# Reading a nanobody interface, one mutation at a time

The starting design is a 123-residue nanobody modelled against a bacteriocin-protection protein from Methylibium. It sits across a helix and the neighbouring strand near the start of the target chain.

Target sequence: MPGDTLPPHAVEAADRAAWRRWLSRHQGQANGVWLVMARKGSDHEAPTLDEAIDEALCFGWIDSKQGRLDERRSLLWFAPRKPKSAWSGPHQRRAEALEAAGLMQPAGQAKVDEARRSGLWHKPPA

Starting binder: QVQLVESGGGLAKPGGSLRLSCVATGTIFSIDAMGWYRQAPGKDRELVAEIFDTGTTNYADSVKGRFTISRDDAKNAVYLQMSDLKSEDTAVYYCNIVEETSSAGIIRLTGYWGQGTRVTVSS

Predicted starting complex, target first:
């Protein structure tokens, strides 16, 4: 598609704090959004990949599919984590680090607690 | 050009109070959210409190019941009333304002940051 259009449900955030503020306000919605990301080497302002994933986990959201927008920008899909979804080792480690740093928000903590209670929080094979 | 001016920091004793102020100057069409972050030496910047255009507030657990955030949209200002101060509240406090705009079906969030105001709590 030409650069004049973006897919529906797209959000551009200049930095981590802006993305966090969007999540804080919209964390209860059922539908996901495309977050606009900077491609490697681009001067487009956006949160880093790590920042975007960490903030999403704080609010019970998770990244999944990727998309391309143009030469400077890519897309990453974020949506509320579904109750029975499996936790990858990297996401478990991120969540544990966020808990230790006191950054986890109630919605994100609820997802972690549920996974631990239901047995979905187990170490992946080595 | 949007600029944020923080004030109200300084030295306080444990159990004391301070009131932080932040006023935005320049052209801002719509302020979605306003807030305060803090950064202690050797630590990452962390959210302290935020307030949305709806009046909804959110506080870090460590400050609940002690700090109160408020906003004055006529002045594009946000305030943080800090009470029952503790040594662990010592940090540089940064004002943050998020403006939400929409163009061509894209929601764009722009964050503005103040220069910081130092709060020191010591016996």
């Amino acid at each position: 598609m030409p650069g004049d259009t973006l897919p529906p449900h797209a959000v551009e955030a200049a930095d981590r704090a802006a993305w966090r503020r969007w999540l804080s306000r919209h964390q209860g919605q059922a539908n996901g959004v495309w977050l606009v990301m900077a491609r490697k080497g681009s001067d487009h302002e956006a949160p880093t990949l790590d920042e975007a994933i960490d903030e999403a986990l704080c609010f019970g959201w998770i990244d999944s599919k990727q998309g391309r927008l143009d030469e400077r920008r890519s897309l990453l899909w974020f949506a509320p984590r579904k109750p029975k979804s499996a936790w990858s080792g990297p996401h478990q480690r991120r969540a544990e680090a966020l808990e230790a740093a006191g950054l986890m928000q109630p919605a994100g903590q609820a997802k972690v607690d549920e996974a631990r209670r239901s047995g979905l929080w187990h170490k992946p094979p080595a | 050009q949007v600029q944020l001016v923080e004030s109200g920091g300084g030295l306080a004793k444990p159990g004391g109070s301070l009131r932080l102020s932040c006023v935005a100057t320049g052209t801002i069409f719509s302020i979605d959210a306003m807030g305060w972050y803090r950064q202690a030496p050797g630590k990452d910047r962390e959210l302290v409190a935020e307030i949305f255009d709806t009046g909804t507030t959110n506080y870090a657990d460590s400050v609940k019941g002690r700090f109160t955030i408020s906003r004055d949209d006529a002045k594009n200002a946000v305030y943080l009333q800090m009470s029952d101060l503790k040594s662990e509240d010592t940090a540089v406090y940064y004002c943050n304002i998020v403006e939400e705009t929409s163009s061509a079906g894209i929601i764009r969030l722009t964050g503005y940051w103040g220069q910081g105001t130092r709060v020191t709590v010591s016996s």

Numbering runs sequentially along each chain, not by an antibody scheme. In the binder's CDR3 loop, Ile107 and Leu109 form backbone hydrogen bonds along the target's Ala10 to Ala14 stretch. On the helix, target Arg21 meets binder Glu50 and Asn96, while target Arg25 forms salt bridges with binder Asp32 and Asp53.

All structures and mutation effects here are inferred by computation, not measured.

## Mutant 1: G35Q

Q: If we introduce G35Q, should we expect the binder to improve?

A: No, expect a decline. Binder Gly35, in CDR1, only grazes target Arg21, and with glutamine there the complex cannot be modelled reliably. Glycine has no side chain, so the replacement may crowd the arginine.

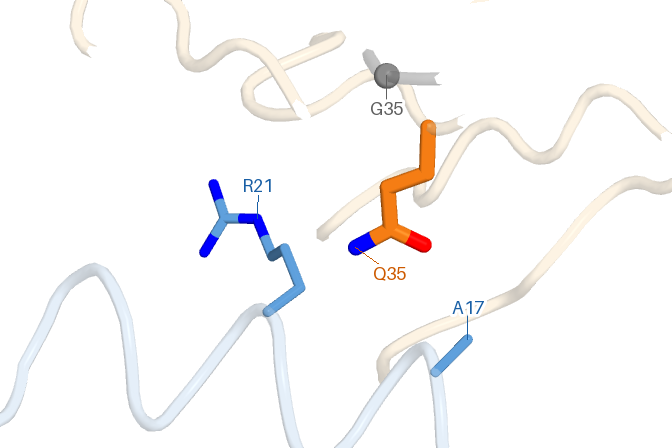
G35Q beside target Ala17 and Arg21, with the old residue in gray, the new one in orange and the target's residues in blue. Each close-up shows one of several predicted models, with close polar atoms joined by dashes; the text goes by what most predictions agree on, which may be fewer bonds.

## Mutant 2: F52P

Q: For binding to the target, is F52P an upgrade or a downgrade?

A: A large predicted downgrade. Binder Phe52, in CDR2, rests against target Ser24 and Arg25, whereas the mutant has no dependable placement. Proline removes the aromatic surface and restricts the backbone, and either could be responsible.

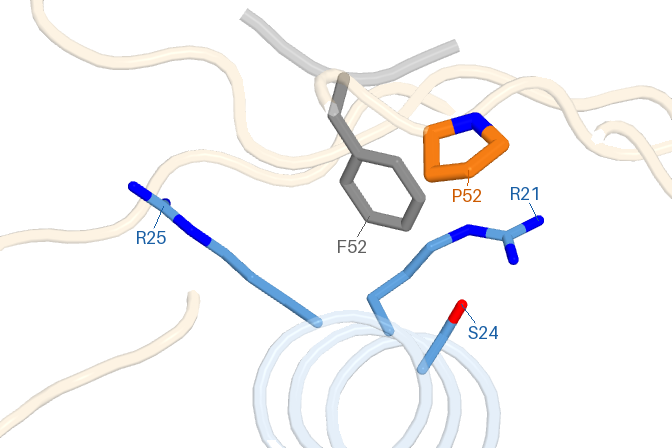
F52P with target Arg21, Ser24 and Arg25.

## Mutant 3: I106L

Q: Does I106L leave the binder's affinity intact?

A: Yes, predicted affinity is intact. Binder Ile106 lies against target Leu6, and leucine keeps that contact while also reaching target Ala10. These similar hydrophobic side chains seem interchangeable here, and the parent sequence, the best design so far, stays unchanged.

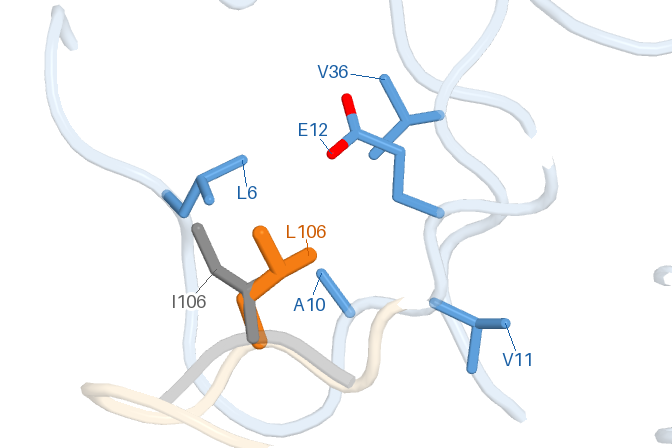
I106L among target Leu6, Ala10 and their neighbours.

## Mutant 4: G111S

Q: What happens to binding in the G111S mutant?

A: It is predicted to go up. Binder Gly111 has no consistent contact, but serine hydrogen-bonds to target Asp15, plausibly because its short hydroxyl side chain just reaches the carboxylate. Elsewhere, binder Asp32 and Val98 settle against target Arg25 and Ala18 respectively, while binder Glu50 loses its hydrogen bond to target Ser24. G111S joins the parent sequence.

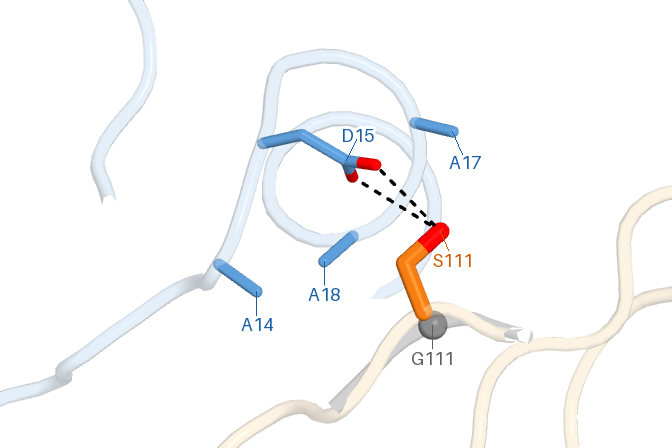
G111S with target Ala14, Asp15, Ala17 and Ala18.

## Mutant 5: I107L

Q: Should we expect I107L to improve the binder?

A: No, expect a decline. Binder Ile107 touches target Val11 and pairs its backbone with target Ala10 and Glu12. Leucine adds contact with target Trp22 but loses the Ala10 bond. Isoleucine's branching near the backbone favors an extended shape, which may help hold the pairing.

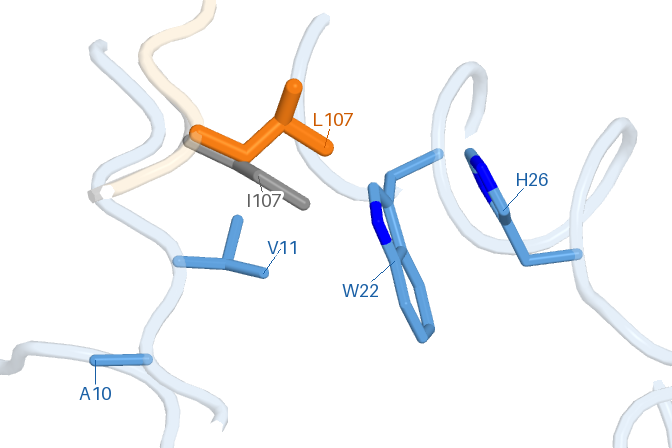
I107L with target Ala10, Val11, Trp22 and His26.

## Mutant 6: N58T

Q: Is N58T an upgrade or a downgrade for binding?

A: Neither; the prediction is a sideways move. Both side chains only brush target Arg20 and Gln105. Binder Tyr37 gains contact with target Ala17 without evident benefit, so the parent sequence keeps Asn58.

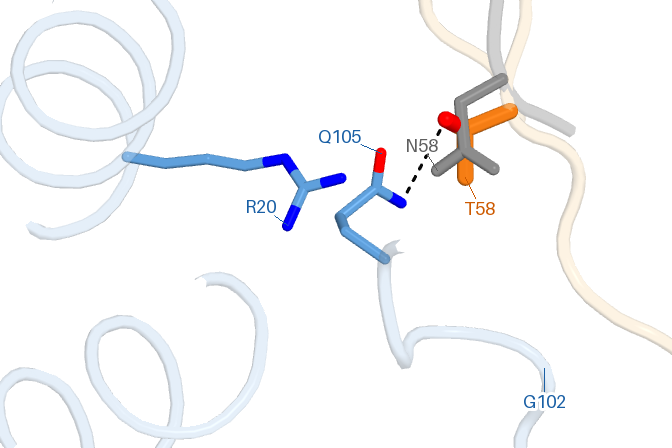
N58T near target Arg20, Gly102 and Gln105.

## Mutant 7: I106W

Q: Does affinity remain intact with I106W?

A: Yes, computed affinity is about the same. In the current parent sequence, Ile106 only skims target Ala10, while tryptophan spreads over target Leu6, Ala10 and Leu69. Covering more hydrophobic surface does not guarantee a gain, and the mutation is not kept.

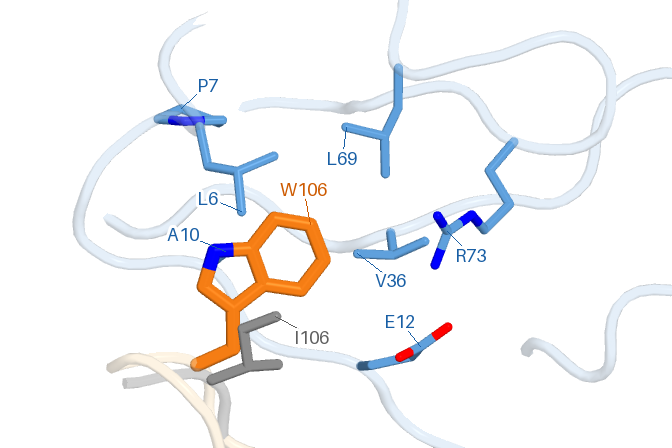
I106W with target residues including Leu6, Ala10 and Leu69.

## Mutant 8: S111N

Q: What happens to binding with S111N?

A: It is predicted to fall sharply. Binder Ser111 hydrogen-bonds to target Asp15, but asparagine leaves the binding arrangement uncertain. Although it can also donate hydrogen bonds, its larger amide may not fit where serine does.

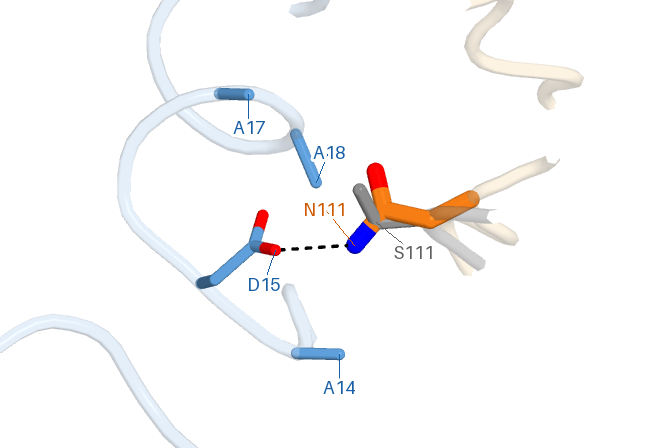
S111N beside target Ala14, Asp15, Ala17 and Ala18.

## Mutant 9: D32F

Q: If we introduce D32F, should the binder improve?

A: Yes, improvement is expected. Binder Asp32 touches target Arg25 and forms a salt bridge with it. Phenylalanine gives up the charge but lies against target Arg21, Trp22, Arg25 and His26. Arginine stems and aromatic rings offer broad surfaces, which probably suit a ring better than a small acid. Although binder Val98 loses contact with target Arg21, D32F joins the parent sequence.

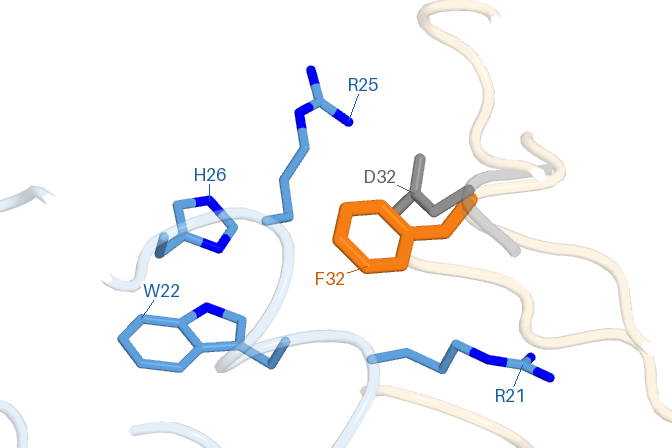
D32F with target Arg21, Trp22, Arg25 and His26.

## Mutant 10: A33Y

Q: For binding, is A33Y an upgrade or a downgrade?

A: A predicted downgrade. Tyrosine keeps binder Ala33's contact with target Arg21 and adds a hydrogen bond to it, as does binder Tyr37. However, binder Glu50 and Val98 lose packing against target Arg21 and Ala18 respectively, and binder Leu109 loses its backbone bond to target Ala14. The bulky ring seems to unsettle the wider interface.

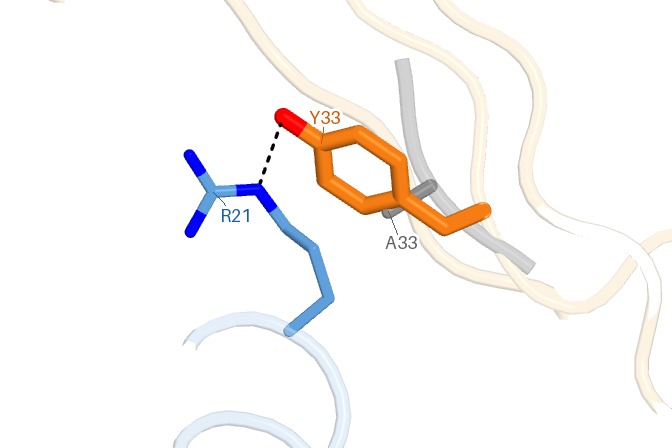
A33Y beside target Arg21.

## Mutant 11: G35N

Q: Does G35N leave affinity intact?

A: No, predicted affinity drops steeply. Where binder Gly35 scarcely meets target Arg21, asparagine hydrogen-bonds to it, and binder Val98 regains contact with it. Yet binder Asn96 loses its own bond to that arginine, and binder Phe32 parts from target His26. The new bond may displace a better arrangement.

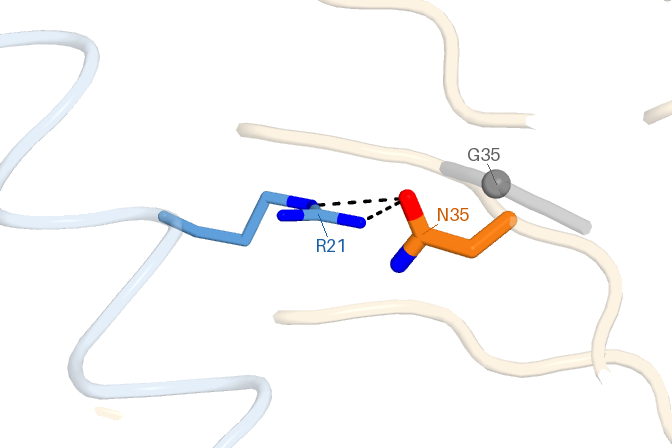
G35N beside target Arg21.

## Mutant 12: T110N

Q: What becomes of binding in the T110N mutant?

A: It is expected to stay put. Threonine and asparagine alike make only glancing contact with target Ala14, suggesting a peripheral position. The backbones of binder Met34 and Asn96 gain hydrogen bonds to target Arg21 with no clear payoff, and the parent sequence keeps Thr110.

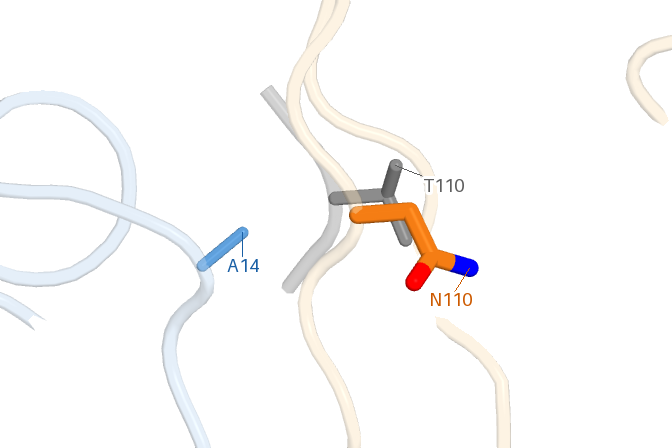
T110N near target Ala14.

## Mutant 13: G35F

Q: Should we expect a better binder from G35F?

A: No, expect a large decline. Binder Gly35's faint contact with target Arg21 gives way to a complex that cannot be placed with confidence. Glutamine, asparagine and phenylalanine all do worse here, which points to limited space more than to polarity.

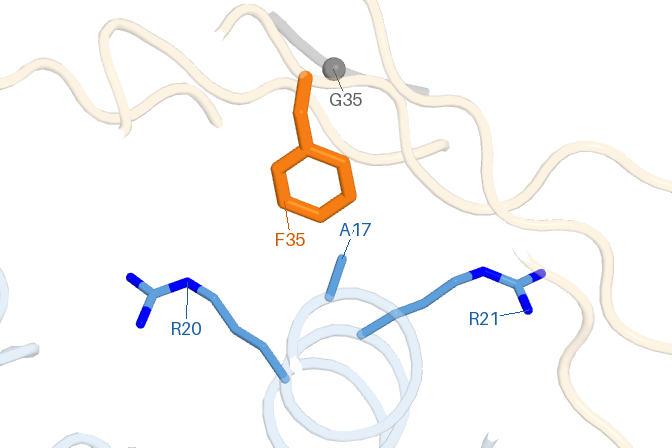
G35F with target Ala17, Arg20 and Arg21.

## Mutant 14: N58P

Q: Is the N58P mutant an upgrade or a downgrade?

A: A downgrade is predicted. Binder Asn58's light touch on target Arg20 and Gln105 disappears, while binder Leu109 gains contact with target Val11. These small shifts explain little. Since threonine is tolerated, proline's backbone constraint is a plausible cause.

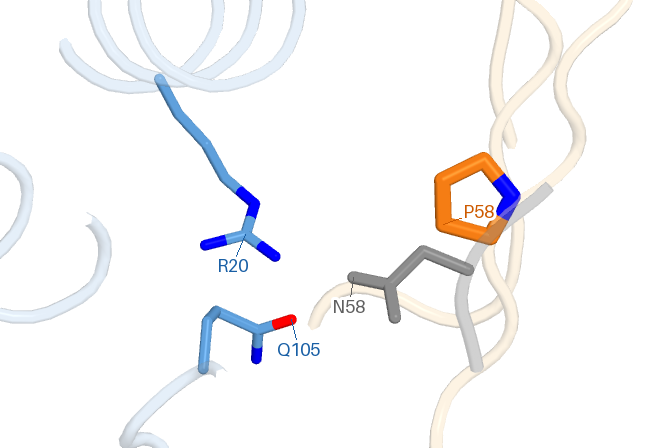
N58P near target Arg20 and Gln105.

## Mutant 15: V98I

Q: Does V98I leave affinity unchanged?

A: No, predicted affinity actually increases. Binder Val98, in CDR3, rests on target Ala18, and isoleucine reaches both that residue and target Arg21. The backbone of binder Met34 also gains a hydrogen bond to the arginine. The extra carbon probably fills a small gap while preserving valine's branched shape. V98I joins the parent sequence.

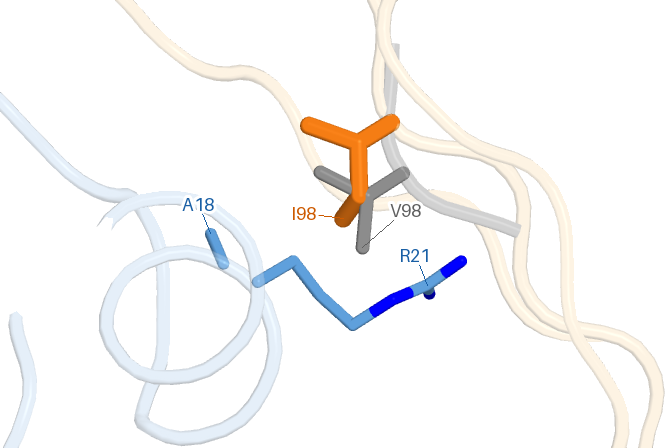
V98I with target Ala18 and Arg21.

## Mutant 16: A104G

Q: What happens to binding with A104G?

A: It is predicted to go down. Binder Ala104 has no lasting target contact, and glycine only grazes target Leu6, so contacts do not explain the loss. Glycine may make CDR3 too flexible.

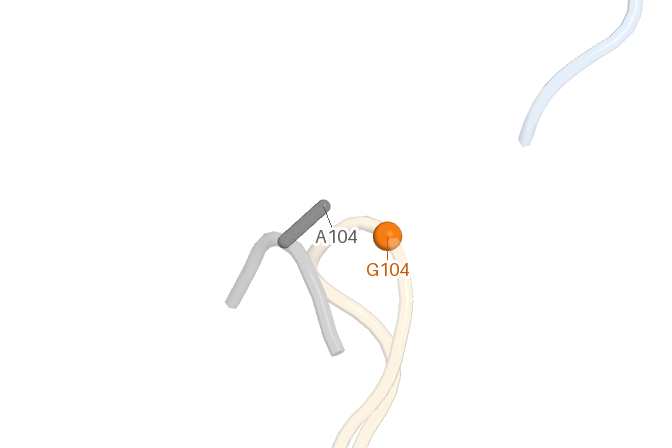
A104G, with no target residue close enough to be drawn.

## Mutant 17: F32Y

Q: If we introduce F32Y, should we expect improvement?

A: No, expect a decline. Tyrosine keeps binder Phe32's contacts with target Arg21, Arg25 and His26 and hydrogen-bonds to the histidine, but loses target Trp22. Binder Phe52 also parts from target Ser24. Accommodating the hydroxyl may shift the ring out of a better seat.

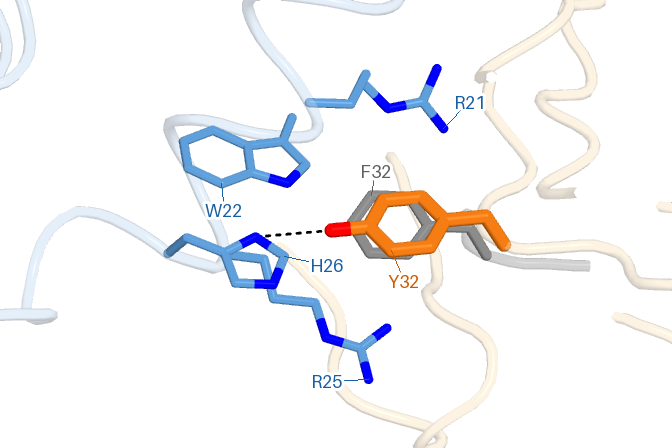
F32Y with target Arg21, Trp22, Arg25 and His26.

## Mutant 18: G105D

Q: For binding to the target, is G105D an upgrade or a downgrade?

A: A predicted downgrade. Binder Gly105 lightly touches target His9 and Ala10, while aspartate forms a backbone hydrogen bond with that alanine. The contacts do not account for the decline; perhaps the loop needs a bend that glycine adopts more easily.

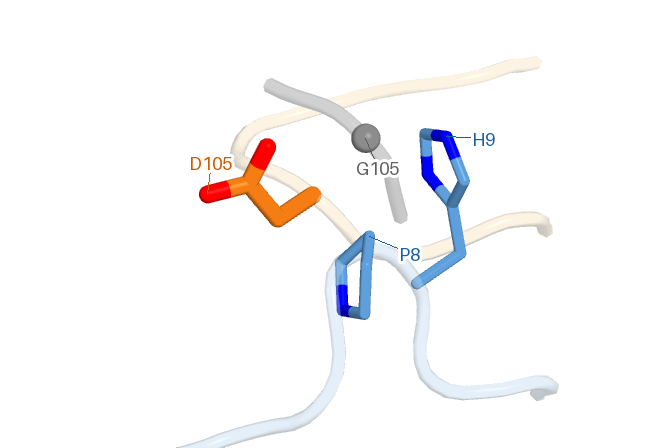
G105D near target Pro8 and His9.

## What the predictions favor

The best design is D32F/V98I/G111S, which is predicted to bind far better than the starting design and has a confidently modelled interface.

Final binder: QVQLVESGGGLAKPGGSLRLSCVATGTIFSIFAMGWYRQAPGKDRELVAEIFDTGTTNYADSVKGRFTISRDDAKNAVYLQMSDLKSEDTAVYYCNIIEETSSAGIIRLTSYWGQGTRVTVSS

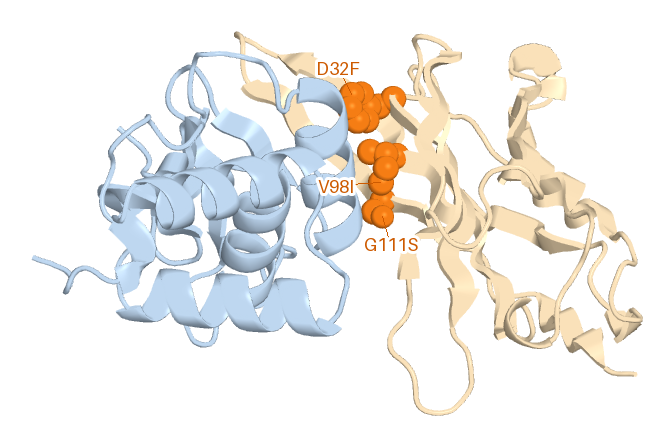
The whole final complex, with the target in pale blue, the binder in pale orange and the D32F/V98I/G111S side chains as orange spheres.

Along the target's strand, the predictions favor an extended CDR3. Binder Ile107 and Leu109 supply backbone pairing, Leu109 also nestles against target Ala18 and Trp22, and binder Arg108 forms a salt bridge with target Glu12. Target Asp15 accepts hydrogen bonds from binder Trp113 and from a small hydroxyl side chain at binder position 111. Binder positions 106 and 110 tolerate the replacements tried.

On the helix, they favor close packing alongside charge pairing. In the binder, that means a nonpolar aromatic ring at 32, phenylalanine at 52 and isoleucine at 98, with acidic Glu50 and Asp53 facing target Arg21 and Arg25. Binder Asn96 adds a hydrogen bond to target Arg21.

The binder changes they disfavor are added bulk at 33, 35 or beyond serine at 111, proline at 52 or 58, tyrosine at 32, leucine at 107, glycine at 104 and aspartate at 105. Against this target, a new hydrogen bond appears worthwhile only when the surrounding packing and backbone shape can accommodate it.